User: What chemical problem does this site on bacterial ribonuclease 3 pose for a nanobody?

Reply: The surface is largely helical and mixes acidic, basic and hydrophobic side chains. Covering charged groups strips away their water, so a binder has to offer suitable partners while also fitting the shape. All structures and binding changes here are a model's predictions, with nothing measured.

User: Here is the target: MVKTLPKLEKLFKNNELFTLALTHRSYLNEHSEVKESNERVEFLGDAILSFIVSRYLYLKYPDKPEGQLTLFRTKLVQTATLGKLAKELLIGDQLYLSKGEETNGGRSNVALLANSYEAVLGALLLDQGLEACERFVTETLLSRAEELLEESPVDAKSELQEKVQAGGLPSPLYETVAAQGPDHAKIFTVVVKVEGKVLGEGKGRSKQEAEQKAAAAGLSGTN

And the starting nanobody: QVQLQESGGGLVQPGGSLRLSCAASGSISDILDMGWYRQPPGKQREWVATIVSYMNPRYADSVKGRFAISRDNAKNTVYLQMNDLKPEDTAVYYCNAYRNNGLSWGQGTQVTVSS

This is the structural model for those sequences.
């Protein structure tokens, strides 16, 4: 059963900060009385989000090297993740947008929603302090951290290497078998092999992305 | 800060069940994030299950449908019910608790699934 997320309005004591967090810059074009958009509180929110997530990962994974912690953080705070959270929080419905921005789908725009999640966090810091921000991030994002990291392995290459080493096998080898398309939109195809046997195949917009997808396919036991 | 103690581990045959307990030295009602992890022989510690206040429990894919995490704030205890156990579930099981000022780990309890 899905838990009901908190209503954003109830998290704030200062209603002006709540309104600011939801005020997209397009709104200013049609409302001369409004002097500030949410861009500066978004800047602050980005910093606070990074801190809270980094501290959580540092404490949760004392045996993971810095490189893996960085990949985990990227997965947890990437635009797609934050945009999904913002949709669940109904941020889109509460945004102050120009009529043009609304007509162009601004209330469901993933990047705009992700930025608004950070803006809400930055405004919450100013209104209620760091402890409130940590509770908010824990309830909305960190509660899913382990599931998000397992569902789409951030470092599938490292996981596959550990699996094959546990089985007494040599390290996986990655081969690029195709690179198609124009230079700015190339799609790479990579296979991963152990002892000459293909364990998986992946495609991506970079060799690194394709390698990670090939490793993920090998972990699931698919060709 | 809060001290955690796991119990309930042991030797069990494949297909069997165990219930692990994680007793806290103080109140857990204000702890937001509690979970179970395990360390299989020769491997790194891996996530098993998480329970957060006001949230549905979440599980690693390898244990979904077989394990259930729950918490009893009145007894200051978190549980892991493990059903349909398999040899690959053999590990030292740890609980943890995340609070604003840090993360607490238990000392672990051994679970061995062997015929």
């Amino acid at each position: 059963m899905v838990k009901t997320l908190p209503k954003l309005e109830k998290l704030f004591k200062n209603n002006e900060l709540f309104t600011l967090a939801l005020t997209h810059r397009s709104y200013l074009n049609e409302h001369s009385e409004v002097k500030e958009s949410n861009e500066r509180v978004e800047f602050l929110g980005d910093a606070i989000l990074s801190f809270i997530v980094s501290r959580y990962l540092y404490l949760k994974y004392p045996d993971k090297p810095e490189g893996q912690l960085t990949l985990f953080r990227t997965k947890l705070v990437q635009t797609a993740t934050l945009g999904k959270l913002a949709k669940e929080l109904l941020i889109g419905d509460q945004l102050y947008l120009s009529k043009g921005e609304e007509t162009n789908g601004g209330r469901s725009n993933v990047a705009l929603l992700a930025n608004s999640y950070e803006a809400v966090l930055g405004a919450l810091l100013l209104d209620q302090g760091l402890e409130a921000c940590e509770r908010f991030v824990t309830e909305t994002l960190l509660s899913r951290a382990e599931e998000l990291l397992e569902e789409s392995p951030v470092d599938a290459k490292s996981e596959l290497q550990e699996k094959v080493q546990a089985g007494g096998l040599p390290s996986p080898l990655y081969e690029t078998v195709a690179a198609q398309g124009p230079d700015h939109a190339k799609i790479f195809t990579v296979v991963v092999k152990v002892e000459g046997k293909v364990l998986g195949e992946g495609k991506g917009r970079s060799k690194q992305e394709a390698e990670q997808k090939a490793a993920a396919a090998g972990l699931s036991g698919t060709n | 800060q809060v001290q955690l103690q796991e119990s309930g581990g042991g030797l069990v045959q494949p297909g069997g069940s165990l219930r692990l307990s994680c007793a806290a030295s103080g109140s857990i009602s204000d702890i937001l994030d509690m979970g179970w992890y395990r360390q299989p022989p020769g491997k790194q510690r891996e996530w098993v299950a998480t329970i957060v206040s006001y949230m549905n429990p979440r599980y690693a894919d390898s244990v979904k449908g077989r394990f259930a995490i729950s918490r009893d704030n009145a007894k200051n205890t978190v549980y892991l019910q493990m059903n349909d156990l398999k040899p690959e579930d053999t590990a030292v099981y740890y609980c943890n608790a995340y609070r604003n000022n840090g993360l607490s780990w238990g000392q672990g309890t051994q679970v061995t699934v062997s015929s």

Numbering runs sequentially along each chain, without an antibody scheme, and every mutation is in the nanobody. What happens in round one, with isoleucine in place of Leu32?

Reply: The starting design has no reliable placement on the target, so Leu32, in CDR1, has no assignable contacts. The modelled interface deteriorates. The variant is equally unsettled, leaving no structural explanation.

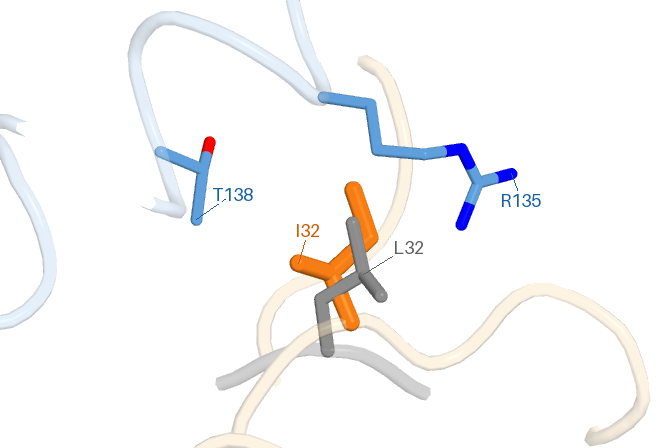
Isoleucine in place of Leu32 near target Arg135 and Thr138, with the old side chain gray, the new one orange and target residues blue. Only one of the repeated predictions is pictured each time, with dashes for its possible hydrogen bonds; the discussion ignores those that don't recur across predictions.

User: What about glutamate in place of Arg58, with threonine in place of Leu103?

Reply: Neither original residue, in CDR2 and CDR3 respectively, has known partners yet. The pair makes the modelled interface deteriorate. Docking stays uncertain, and the two effects cannot be separated.

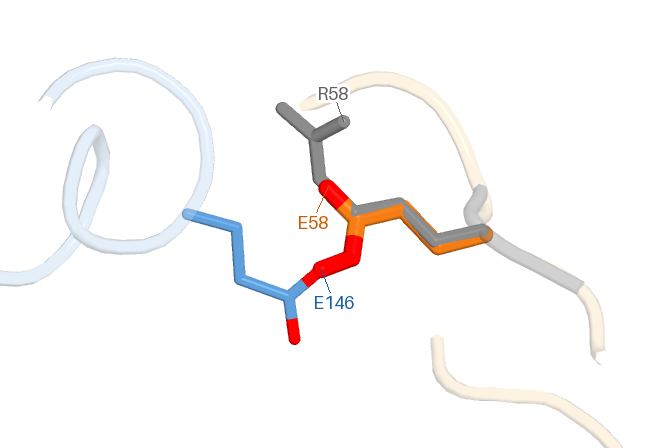
Glutamate in place of Arg58, designs superposed, with target Glu146.

User: And glutamine in place of Asp33?

Reply: This CDR1 aspartate also lacks defined contacts. The modelled interface deteriorates here too. A negative charge is gone, but without a dependable pose its role is unclear.

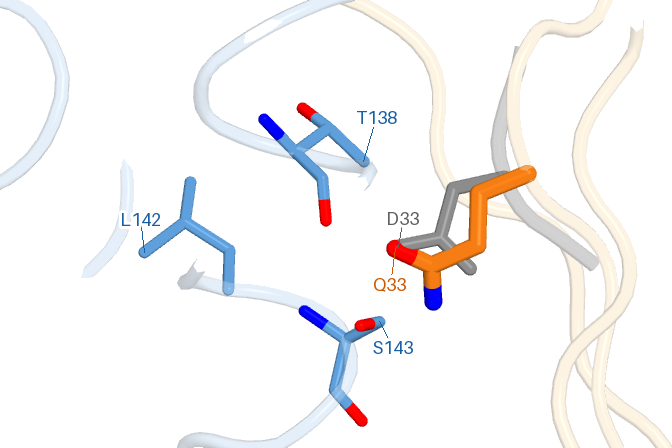
Glutamine in place of Asp33, designs superposed, with target Thr138, Leu142 and Ser143.

User: Suppose we take isoleucine in place of Asp33 and lysine in place of Asn100.

Reply: Like Asp33, Asn100 of CDR3 has no established partner. Again the modelled interface deteriorates, and no trustworthy arrangement emerges to show why. The starting sequence remains the working design.

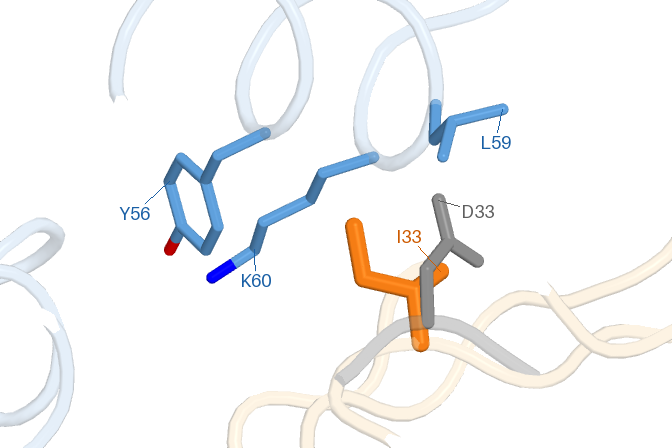
Isoleucine in place of Asp33, designs superposed, with target Tyr56, Leu59 and Lys60.

User: What does glutamine in place of Asn96 do?

Reply: Asn96, at the base of CDR3, has no assignable contacts. The modelled interface improves, and this becomes the working design. There is now a credible pose, in which Gln96 lies against target Lys60 and hydrogen-bonds to it. The extra methylene probably lets the amide reach the lysine.

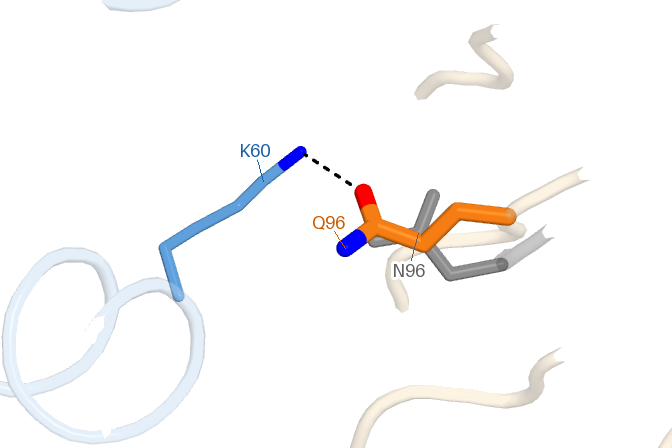
Glutamine in place of Asn96, with target Lys60.

User: How about arginine in place of Tyr54 and methionine in place of Leu103?

Reply: Tyr54, in CDR2, grazes target Lys3 and Glu139, while Leu103 rests on target Leu59 and Lys60. Together the mutations make the modelled interface deteriorate. Arg54 only brushes target Thr4 and Glu139. Met103 adds target Tyr56 to the leucine's partners, and the nanobody's Tyr37 meets Lys60. However, Gln96 stops packing on that lysine, and nanobody Lys64 loses its salt bridge to target Glu147. Those losses may outweigh the gains, though neither mutation can be singled out.

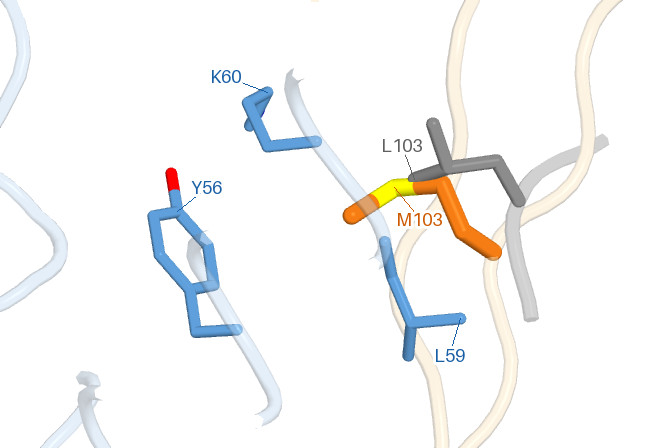
Methionine in place of Leu103, with target Tyr56, Leu59 and Lys60.

User: And glutamate in place of Tyr54, alone?

Reply: The tyrosine has just those glancing contacts with target Lys3 and Glu139. The modelled interface is essentially unchanged, so Tyr54 stays. Glu54 finds no lasting partner, and nanobody Asn100 loses a backbone hydrogen bond to target Arg55. Position 54 apparently contributes little in this design.

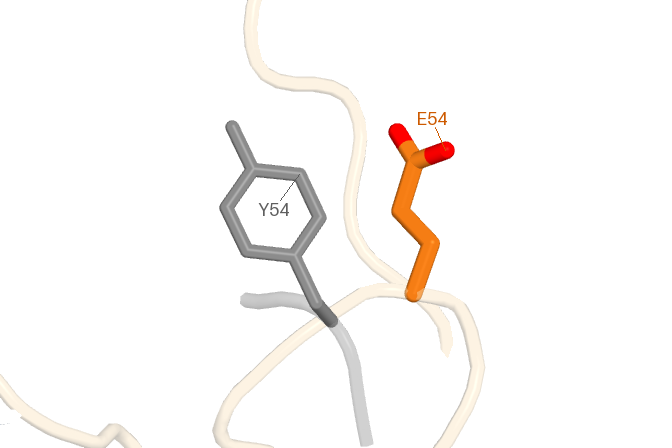
Glutamate in place of Tyr54, designs superposed, with no target residue near enough to draw.

User: What follows from phenylalanine in place of Ile31 and threonine in place of Tyr98?

Reply: Ile31, in CDR1, skims target Arg135, whereas Tyr98, in CDR3, lies against target Tyr56, Leu59 and Lys60. The modelled interface deteriorates sharply, and the pose becomes unreliable. Threonine may be too short to cover that patch, but the bulky phenylalanine could also be responsible.

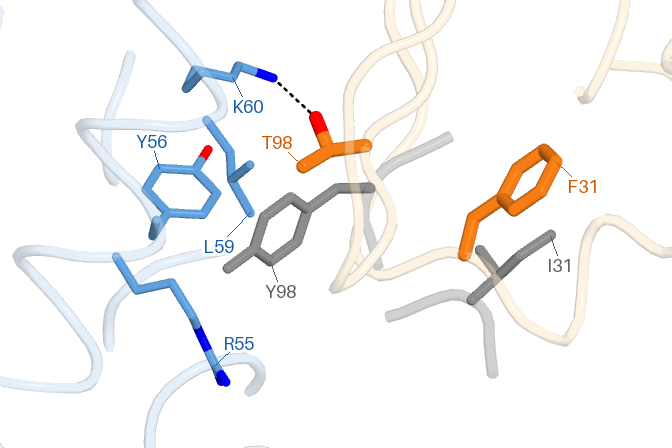
Threonine in place of Tyr98 and phenylalanine in place of Ile31, with target Arg55, Tyr56, Leu59 and Lys60.

User: What of serine in place of Leu32, plus glutamine in place of Ser53?

Reply: Leu32 leans on target Arg135, and Ser53, in CDR2, has no consistent contact. A large deterioration of the modelled interface follows, with no convincing placement left. Losing the leucine's packing is a plausible cause, although this round does not isolate it.

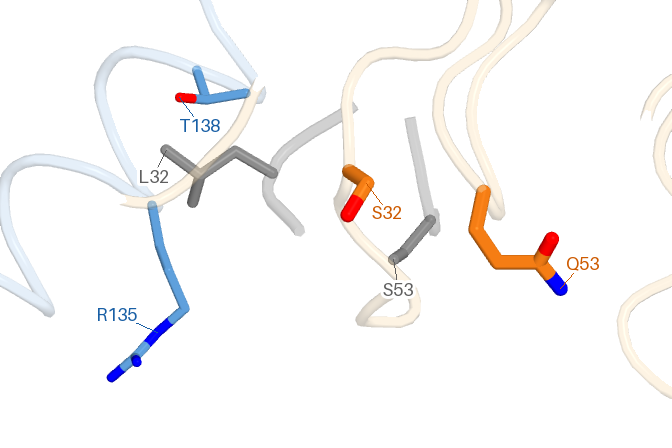
Serine in place of Leu32 and glutamine in place of Ser53, with target Arg135 and Thr138.

User: How does glutamate in place of Asn100 fare?

Reply: Asn100 packs against target Arg55 and Glu134, with a backbone hydrogen bond to the first and a hydrogen bond to the second. The modelled interface deteriorates. Glu100 keeps the backbone bond and still touches Glu134, but loses the other interactions, while nanobody Tyr98 now hydrogen-bonds to Glu134. An acid probably sits poorly beside that carboxylate.

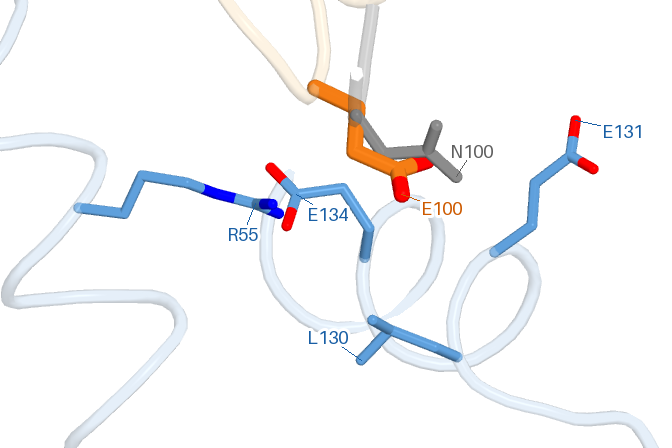
Glutamate in place of Asn100, with target Arg55, Leu130, Glu131 and Glu134.

User: And leucine in place of Val52?

Reply: Val52, in CDR2, nestles against target Thr138, Glu139 and Ser143. With leucine the modelled interface deteriorates greatly, and the docking is no longer dependable. The space may be too tight for a longer, differently branched side chain.

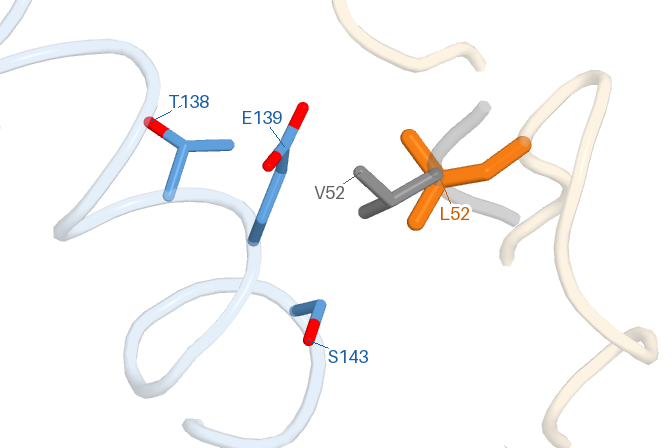
Leucine in place of Val52, with target Thr138, Glu139 and Ser143.

User: What about arginine in place of Tyr98, with methionine in place of Asn100?

Reply: Tyr98 covers target Tyr56, Leu59 and Lys60, and Asn100 engages target Arg55 and Glu134. The modelled interface improves greatly, and both mutations enter the working design. Arg98 still packs on Tyr56, forms a salt bridge with Glu134 and hydrogen-bonds to target Thr138, though it sits near the like charge of Lys60. Met100 keeps the backbone bond to Arg55 and lies along Arg55, Glu134 and target Glu131. Nanobody Asn101 gains a hydrogen bond to Arg55 as well. Arginine plausibly satisfies the acid while methionine covers the neighbouring side chains' carbon stems, but the credit belongs to the pair.

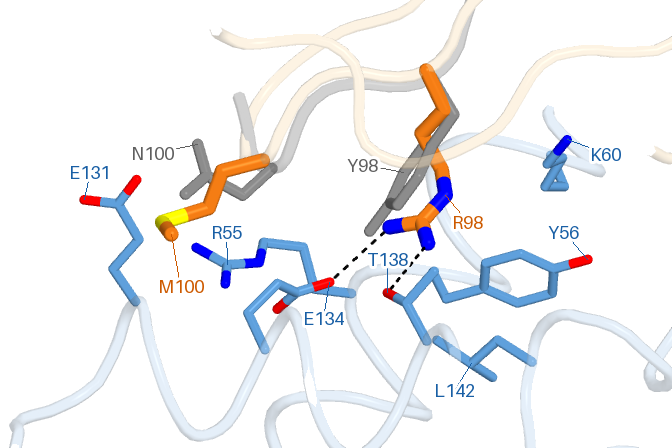
Arginine in place of Tyr98 and methionine in place of Asn100, with target Arg55, Tyr56, Lys60, Glu131, Glu134, Thr138 and Leu142.

User: What happens with isoleucine in place of Asp30?

Reply: Asp30, in CDR1, makes only fleeting contact with target Arg135. The modelled interface deteriorates severely and loses its defined pose. So light a contact does not explain this, though the aspartate might shape the loop or attract the arginine from a distance.

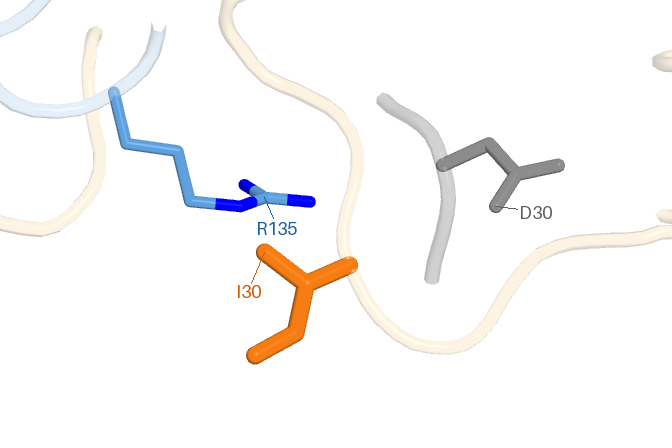
Isoleucine in place of Asp30, laid onto the earlier pose, with target Arg135.

User: And phenylalanine in place of Arg58?

Reply: Arg58 forms a salt bridge with target Glu147 and packs against both it and target Arg144, despite the latter's positive charge. The modelled interface deteriorates steeply, leaving the placement uncertain. A neutral ring cannot replace the salt bridge, which likely matters more than any repulsion relieved.

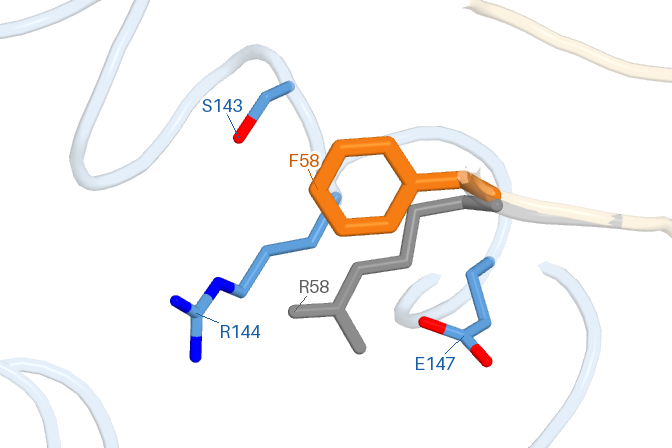
Phenylalanine in place of Arg58, laid onto the earlier pose, with target Ser143, Arg144 and Glu147.

User: Consider asparagine in place of Asp30 and aspartate in place of Arg98.

Reply: Asp30 grazes target Arg135, while Arg98 engages target Tyr56, Glu134 and Thr138, close to Lys60. There is a large deterioration in the modelled interface, and no reliable pose survives. Aspartate would offer Glu134 a like charge where it had a salt-bridge partner. Position 30 is sensitive too, so either mutation could contribute.

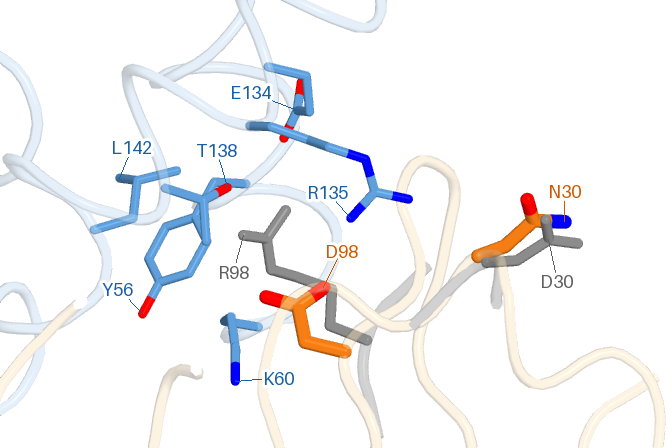
Aspartate in place of Arg98 and asparagine in place of Asp30, laid onto the earlier pose, with target Tyr56, Lys60, Glu134, Arg135, Thr138 and Leu142.

User: What does serine in place of Gly102 do?

Reply: Gly102, in CDR3, just brushes target Leu59. The modelled interface improves, so the working design takes the serine. Ser102 touches Leu59 just as lightly, and the differences lie elsewhere. Nanobody Ser53 and Tyr54 gain backbone hydrogen bonds to target Glu139, and Tyr54 packs on target Leu5. Arg98 no longer crowds target Lys60, while Val52 leaves target Thr138. Serine may restrain the loop and reseat the nanobody, but its own contacts do not explain the gain.

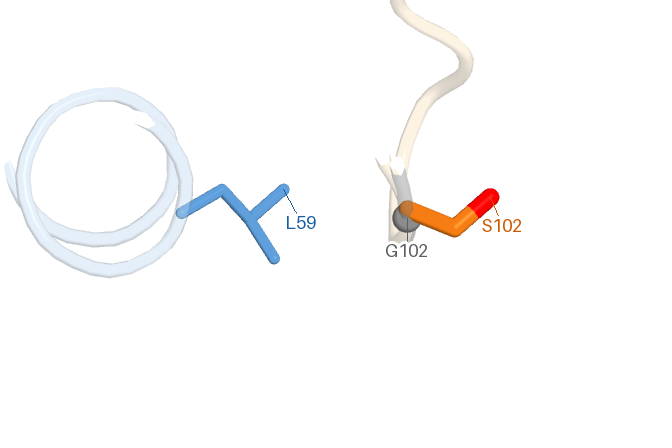
Serine in place of Gly102, with target Leu59.

User: Which design comes out best overall?

Reply: The one carrying Gln96, Arg98, Met100 and Ser102, all in CDR3. Its modelled interface is confidently placed and greatly improved over the start.

Its sequence is: QVQLQESGGGLVQPGGSLRLSCAASGSISDILDMGWYRQPPGKQREWVATIVSYMNPRYADSVKGRFAISRDNAKNTVYLQMNDLKPEDTAVYYCQARRMNSLSWGQGTQVTVSS

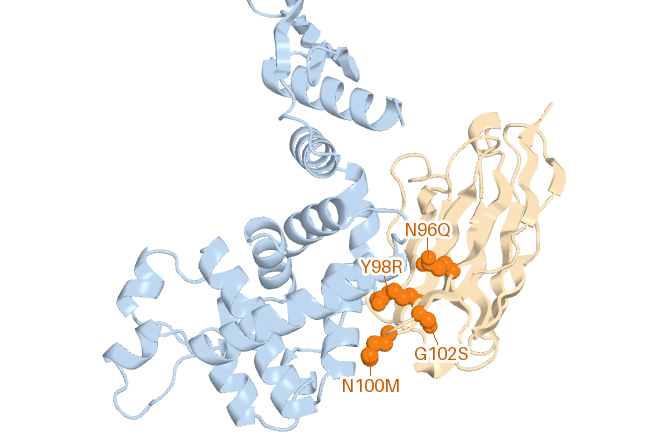
The whole final complex, with the target pale blue, the nanobody pale orange and side chains that differ from the start as orange spheres.

User: So what does this target want from a binder?

Reply: The predictions favor pairing its charged groups while packing along their stems. In CDR3, that means glutamine at 96 to reach target Lys60, and arginine at 98 for target Glu134 together with methionine at 100 across target Arg55, Glu131 and Glu134. Serine is preferred to glycine at 102, and Leu103 covers target Leu59 and Lys60.

In CDR2, they favor compact valine at 52, arginine at 58 for target Glu147, and a backbone placed to hydrogen-bond with target Glu139. In CDR1, they favor keeping Asp30, and Leu32 against target Arg135. The framework's Tyr37, Trp47 and Lys64 also engage the acidic patch of target Glu146 and Glu147.

They argue against a longer side chain at 52, hydrophobic replacements at 30 or 58, and an acid facing target Glu134 from position 100 or, less certainly, 98.